The target is a putative endoribonuclease L-PSP from Actinomycetes, and the sequence used here may be a single domain of it. The site of interest lies on its surface loops.

Target sequence: MGKDAVTTTEAPAPVAAYSQAVRKGNIVQVAGQVGIDAATGEIADGGVAGQTRQVFANLRAVLRAAGADLDDVVMMRVYLTDTAHFAEFNAVYNELVSEPYPARTTVYVGLPARLLVEIDALAVLDPR

The binder is a helical minibinder of 92 residues, with this starting sequence: SKWDDVRALLRGMTAREVRKVLAMNKRFAALVVREIAAARAELARNGGDRKRAKELRAKIKLLQERRKYVLGRIEMIKAELRAKKARGEGNQ

Folding the sequences together gives this model.
């Protein structure tokens, strides 16, 4: 199985030389998604909570385009800009992610402008 | 503005990298145009189904907004390529 770039108009267009996701066989890596509305290019309202909801909408869109969904995700890497945002981020995360939970790493980094959260996701699809 | 962060990223890239970003955004715009055409064709086939027609008109409106945004981004990317060339950075 070759390496396939995944593209969907339902998630923000790339701003650098990367794919929204890459699929190779049953493995899908989704590029880090931020809380930007794909249609308008605007950052989602509602602080880290609103941005987290938009991140998940973008992740779902890219996963679907790759033939996957959130239930196929085995690893979430979460990038926050401030430790003060963890509780509010995590409350939204818990609403949107179901058992069995993916593995997760959460770290604190700089992000451009007013972006507060970024998440990338690794999905593994069942063999046929 | 909504493009200030993208502009800053592009300024830090080589002209070669920016040309790749331009090509990717042009492909993305082409996909949006195809989705609009497909939705309009389906609307023409399903105009008598009021619920489906309403859904398709809303989809077309959203896609038209998306197209406008991506085309604006393409013009900003082209402007940065012109600026790099004017600064003698066009062959980096």
């Amino acid at each position: 199985m070759g390496k396939d770039a995944v593209t969907t108009t339902e998630a923000p267009a790339p701003v650098a030389a990367y794919s929204q996701a890459v699929r190779k066989g049953n493995i899908v890596q989704v590029a880090g998604q931020v809380g930007i509305d794909a249609a308008t290019g605007e950052i989602a309202d509602g602080g880290v909570a609103g941005q987290t909801r938009q991140v998940f909408a973008n992740l779902r869109a890219v996963l679907r385009a790759a033939g996957a969904d959130l239930d196929d995700v085995v690893m979430m890497r979460v990038y926050l800009t401030d430790t003060a945002h963890f509780a509010e981020f995590n409350a939204v995360y818990n609403e949107l992610v179901s058992e069995p939970y993916p593995a997760r790493t959460t770290v604190y980094v700089g992000l451009p402008a007013r972006l507060l959260v970024e998440i990338d996701a690794l999905a593994v699809l069942d063999p046929r | 503005s909504k493009w200030d962060d993208v502009r800053a990223l592009l300024r830090g890239m080589t002209a070669r990298e920016v040309r790749k970003v331009l090509a990717m955004n042009k492909r993305f715009a082409a996909l949006v145009v195809r989705e609009i055409a497909a939705a309009r064709a389906e609307l023409a086939r399903n105009g008598g189904d009021r619920k489906r027609a309403k859904e398709l008109r809303a989809k077309i409106k959203l896609l038209q907004e998306r197209r406008k945004y991506v085309l604006g981004r393409i013009e900003m990317i082209k402007a940065e390529l012109r600026a790099k060339k004017a600064r003698g950075e066009g062959n980096q």

The site comprises target residues T7 to Y18 with nearby Q20, a second stretch from A38 to E42, and A113. Every structure described below is computed, and every gain, loss or tie in affinity is likewise an estimate rather than a measurement. Each mutant is made from, and compared with, the best design so far, called the working design. At first this is the starting design, which has no reliably predicted position on the target.

The first mutant carries R73W in helix 3 of the binder, where the arginine's contacts are unknown. With this replacement, predicted affinity for the target stays about where it was. The mutant cannot be placed reliably either, and the starting design is retained.

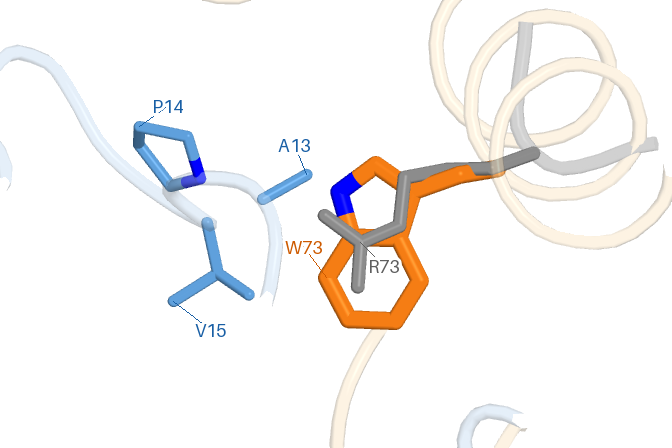
Binder replacement R73W beside target A13, P14 and V15, with the old side chain in gray, the new one in orange and target residues in blue. In every panel, a dashed line is a polar contact in that particular model; a bond that most other predictions lack is treated as absent in the text.

Next, M24R in helix 2 is combined with N91G in the binder's tail, neither position having known partners. After these replacements, the binder shows a predicted loss of affinity relative to the working design. Its placement remains uncertain, and the two effects cannot be separated.

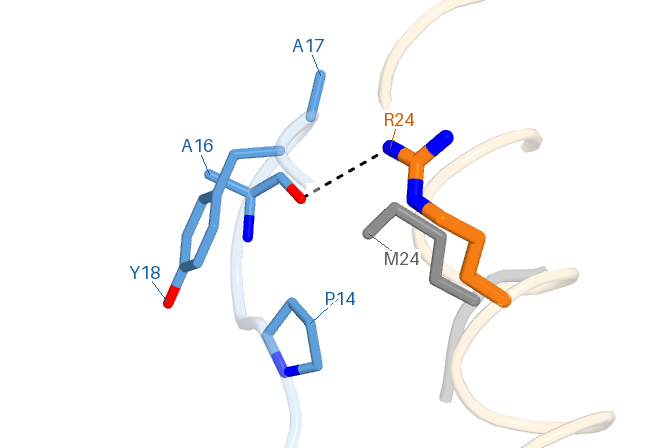
M24R in the binder, with target P14, A16, A17 and Y18.

L62F and L63G replace adjacent leucines in helix 3, again without assigned contacts. Following these changes, the modelled complex is about equally stable. F62 grazes target A39, while G63 makes no lasting contact. Neither replacement is kept.

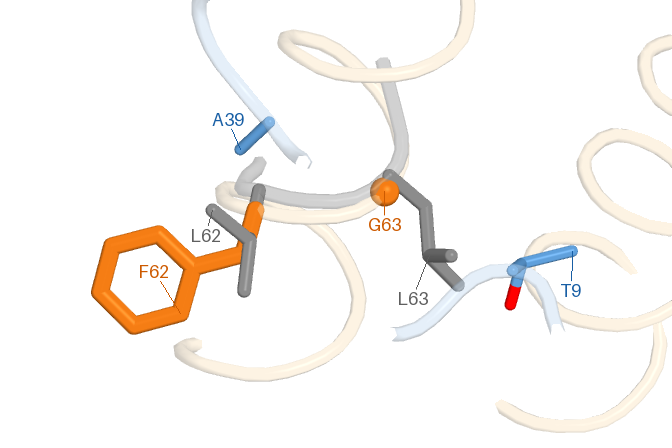
L62F and L63G in the binder, with target T9 and A39.

L31S shortens a side chain in helix 2, and E65Y exchanges an acid for an aromatic ring in helix 3. What the old residues touch is unknown. Together the replacements are expected to lower affinity for the target. There is no dependable arrangement of the chains to explain why.

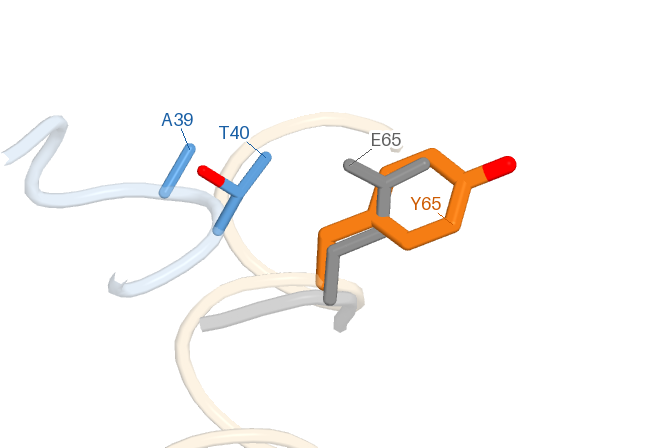
E65Y in the binder, with target A39 and T40.

Another mutant joins F28V in helix 2 to R73W, still with no contacts to go on. The predicted outcome is a loss of affinity, and the binding mode stays unresolved. Since R73W alone is roughly neutral, suspicion falls on F28V, although the two could interact.

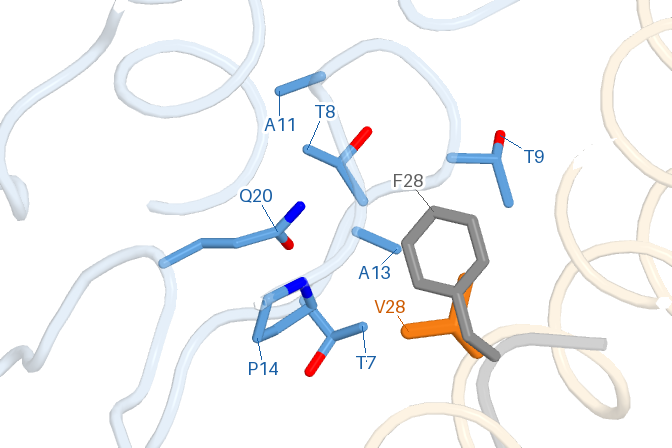
F28V in the binder, with target residues including T7, T8, T9, A13 and P14.

E65S and I77F alter two helix 3 residues whose partners are likewise undefined. This variant is predicted to be an improved binder. It takes up a definite position, in which S65 rests against target A39 and hydrogen bonds to its backbone, while F77 has no consistent contact with the target. A short hydroxyl side chain may suit this close approach better than a long, charged one, but neither replacement is tested alone. Both enter the working design.

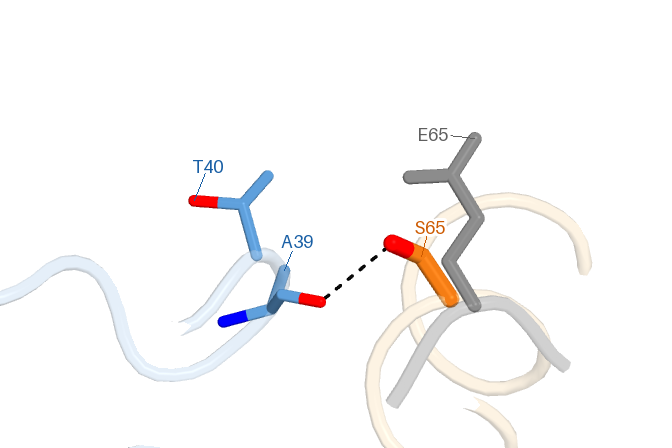
E65S in the binder, with target A39 and T40.

F28V is now made by itself. In the working design, the phenylalanine lies against target T7, T8, T9 and A13. With valine in its place, affinity is predicted to decrease. The binder also loses its well-defined position, suggesting that valine is too short to span this part of the loop. F28 stays.

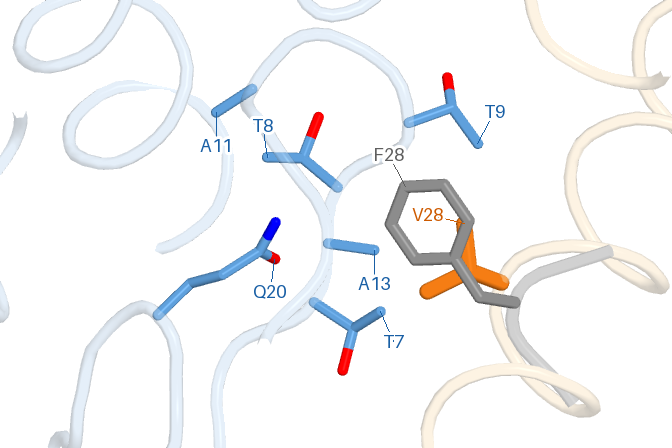
F28V in the binder, with target T7, T8, T9, A11, A13 and Q20.

R73L replaces an arginine that hydrogen bonds to the backbone of target A13 and P14 and leans on V15. After this replacement, the binder shows a large predicted gain in affinity over the working design. Leucine gives up the hydrogen bonds but keeps the contact with V15. Elsewhere, binder D5, V21 and F28 gain contacts with target A113, A17 and P14, respectively, while binder L9, S65 and R66 lose their packing against V15, A39 and T9. A nonpolar partner for V15 probably spares the cost of partly burying a charge and lets the helices settle differently. R73L is carried forward.

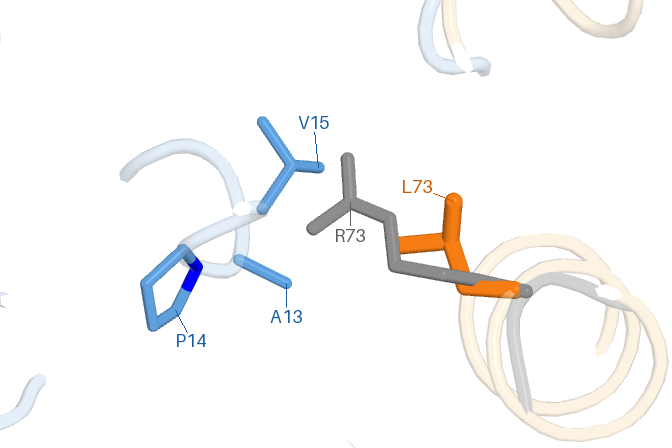
R73L in the binder, with target A13, P14 and V15.

M24D puts a short acid in place of a helix 2 methionine that touches target P14 and A17. Following the replacement, the computed complex is less stable. D24 only brushes target Y18, and binder V21 loses A17, although R66 regains target T9. Proline and alanine side chains offer a carboxylate no compensation for shedding water, so a nonpolar residue seems more suitable. M24 is retained.

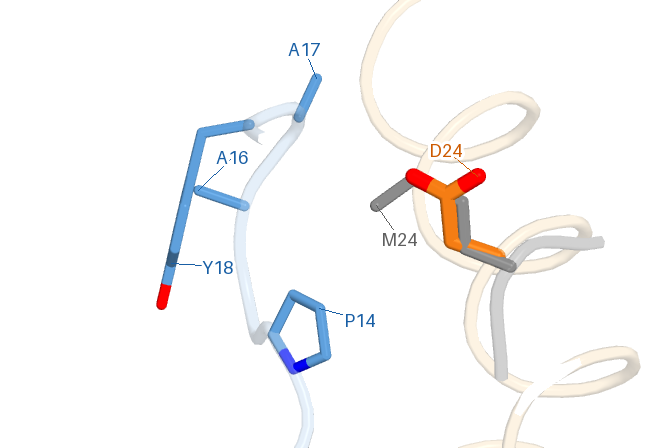
M24D in the binder, with target P14, A16, A17 and Y18.

L31H and E35Q lie a turn apart on helix 2. The leucine lightly touches target T7 and T9, and the glutamate both packs against T9 and hydrogen bonds to it. The pair is expected to lower affinity. H31 and binder R66 now press on T9, Q35 keeps the hydrogen bond without the packing, and binder F28 loses target T7. This mutant alone cannot apportion the loss, and it is set aside.

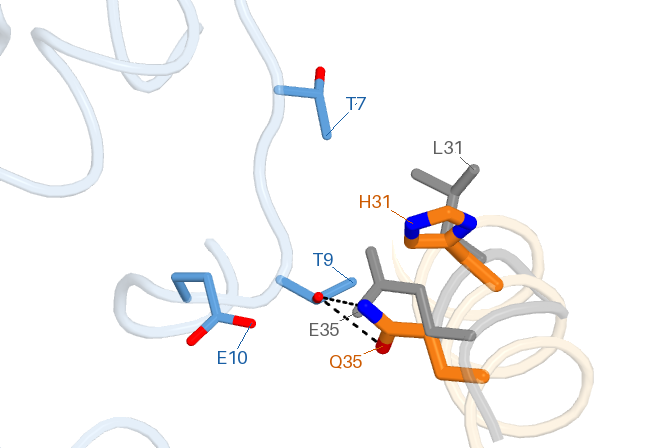
E35Q and L31H in the binder, with target T7, T9 and E10.

L73I exchanges the leucine lying against target V15 for its isomer. The prediction is a loss of affinity. I73 scarcely reaches V15, and binder D5 parts from target A113. Isoleucine branches closer to the backbone, so shape appears to matter here as well as hydrophobicity. Leucine remains.

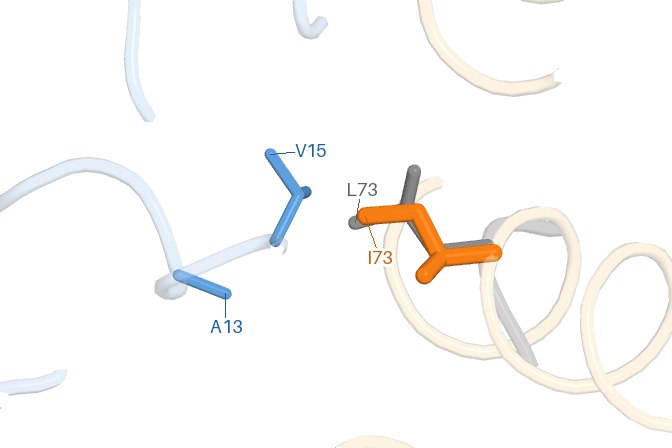
L73I in the binder, with target A13 and V15.

Y69F removes the hydroxyl from a helix 3 tyrosine that covers target T40 and G41. The variant is predicted to be a greatly impaired binder. The ring still covers the same residues, while binder S65 gains packing against target A39 and binder F28 loses P14. These shifts do not readily explain so large an effect, and no hydrogen bond from the hydroxyl to the target is evident. Y69 is kept.

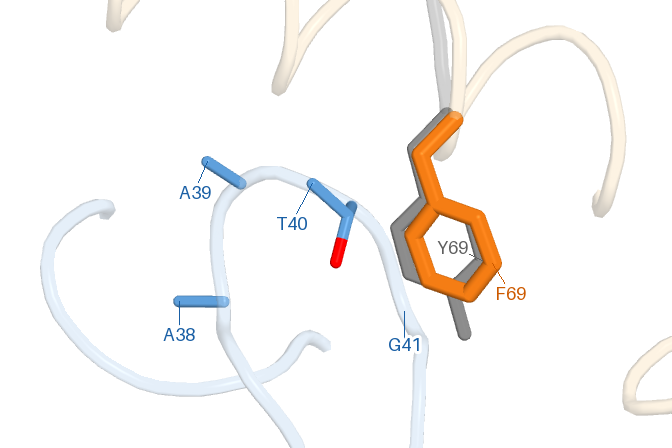
Y69F in the binder, with target A38, A39, T40 and G41.

L31H is next made alone, at the leucine that skims target T7 and T9. With this replacement, computed affinity falls sharply. H31 and binder R66 both gain packing against T9, so added contact is no guarantee of improvement. Partly burying a polar ring may be costly, though the contacts do not settle the cause. Histidine could thus account for the earlier loss alongside E35Q, and the working design keeps L31.

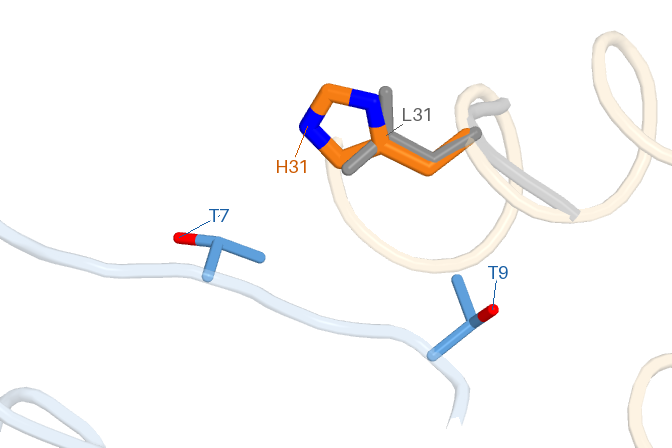
L31H in the binder, with target T7 and T9.

S65A and L73K change the serine that hydrogen bonds to the backbone of target A39 and the leucine that meets V15. After both, the binder shows a large loss of predicted affinity. A65 touches A39 without the hydrogen bond, and K73 leaves V15 to bond with the backbone of target A13. Binder L9 picks up V15, while D5 and V21 lose target A113 and A17. This resembles the arrangement with arginine at position 73, which hints that a long cation is unfavorable, but S65A may contribute too. Neither is adopted.

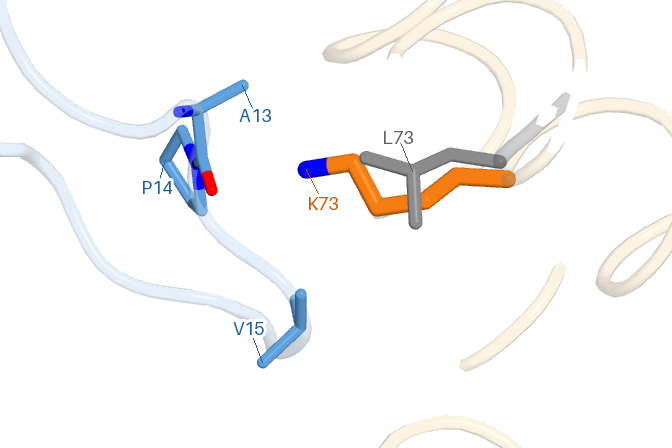
L73K in the binder, with target A13, P14 and V15.

V21M lengthens a helix 2 side chain nestled against target V15, A16 and A17. Following this replacement, the modelled complex is much less stable. M21 shifts to target P14, V15 and A16, and binder L73 loses its contact with V15. The longer side chain may crowd the leucine away from the partner they share, so valine stays.

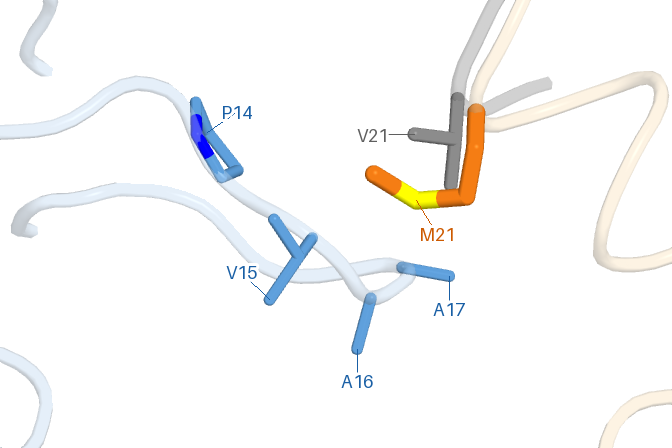
V21M in the binder, with target P14, V15, A16 and A17.

F28W and L31V enlarge one helix 2 residue and shrink another. F28 spans target T7, T8, T9, A13 and P14, with L31 at the fringe of T7 and T9. The combination is expected to lower affinity greatly. The binder can no longer be positioned with confidence. Tryptophan may be too bulky, or valine may serve the helix poorly, and the pair is dropped with the cause unresolved.

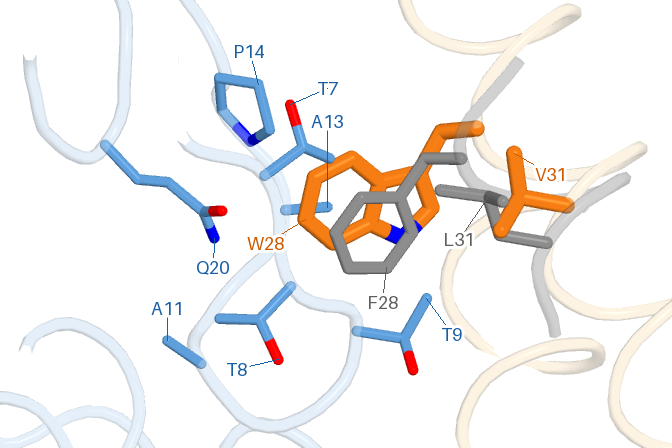
F28W and L31V in the binder, with target residues including T7, T8, T9, A13 and P14.

F28L replaces the same ring, lying along target T7 to T9, A13 and P14, with an aliphatic side chain. The predicted outcome is little or no change in affinity. L28 keeps only T9 and A13, while binder M13 gains target A16 and binder V21 loses A17. Aromaticity therefore seems dispensable, and leucine may supply the reach that valine lacks. With no clear gain, the working design keeps F28.

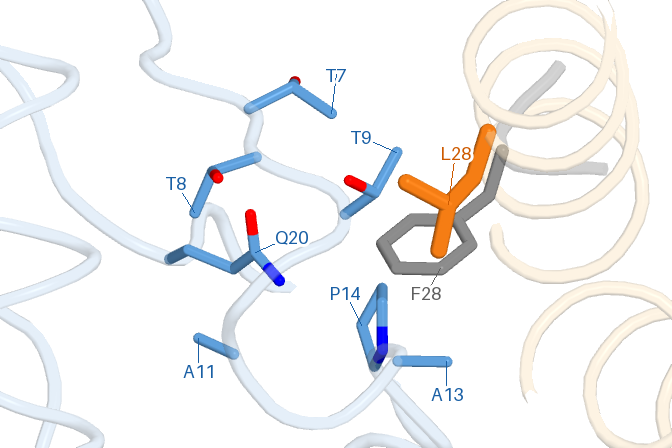
F28L in the binder, with target residues including T7, T8, T9, A13 and P14.

L62Y introduces a phenol ring where a helix 3 leucine touches target A39. This variant is computed to be a much poorer binder. Y62 still meets A39, binder L31 gains target T9, and binder R66 reaches target A38 and bonds to the backbone of A11. However, the hydrogen bond from binder S65 to A39 disappears. The larger ring plausibly disturbs the fit around that alanine, and L62 is retained.

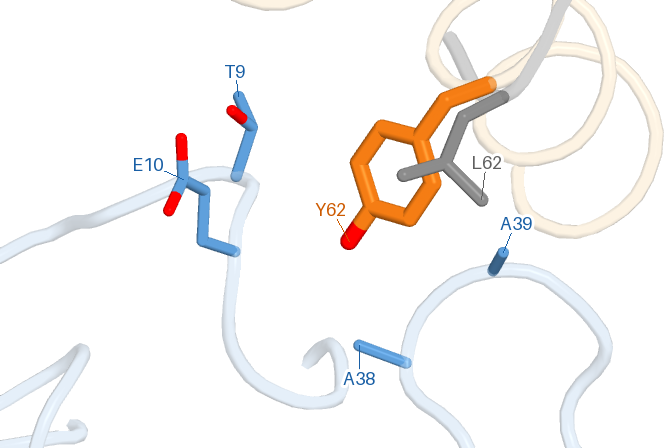
L62Y in the binder, with target T9, E10, A38 and A39.

V32L extends a helix 2 side chain that sits against target T9. With this replacement, affinity is predicted to increase greatly. L32 keeps that contact, and binder L31 and R66 now pack against T9 as well. Leucine probably fills the space around the threonine more fully, and its greater preference for helices may also help. The replacement is kept.

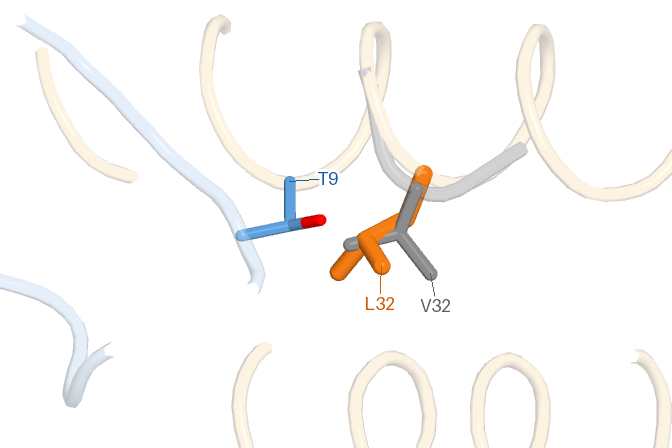
V32L in the binder, with target T9.

The best design overall thus carries V32L, E65S, R73L and I77F. It has a confidently modelled interface and is predicted to bind far better than the starting design.

Final sequence: SKWDDVRALLRGMTAREVRKVLAMNKRFAALLVREIAAARAELARNGGDRKRAKELRAKIKLLQSRRKYVLGLIEMFKAELRAKKARGEGNQ

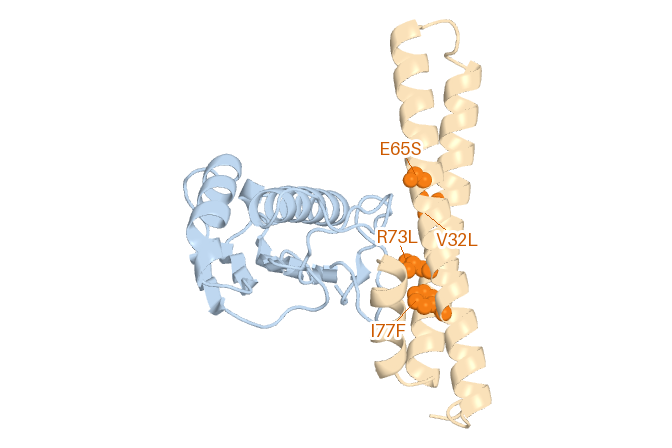
The whole final complex, with the target in pale blue, the binder in pale orange and side chains that differ from the start as orange spheres.

Against this target, the predictions favor nonpolar side chains of the right size along the loop from T7 to A17. On the binder, these are leucine at position 73 and a compact valine at 21 to share target V15, methionine at 24 against P14, phenylalanine or leucine at 28, and leucines at 31 and 32 around T9. Hydrogen bonds border this surface, from binder N25 to the backbone of P14 and from binder E35 and R66 to T9, although their separate contributions are untested.

At the target loop from A38 to E42, the favored design places binder S65 against the backbone of A39 and binder Y69, with its hydroxyl intact, over T40 and G41. Binder K2 adds a salt bridge to target E42 and binder D5 touches A113, but neither is varied. The predictions argue against charged residues at binder positions 24 and 73, side chains that branch near the backbone at 28, 32 and 73, histidine at 31, methionine at 21, tyrosine at 62 and phenylalanine at 69. Overall, they favor a close fit to these loops over simply adding contacts or hydrogen bonds.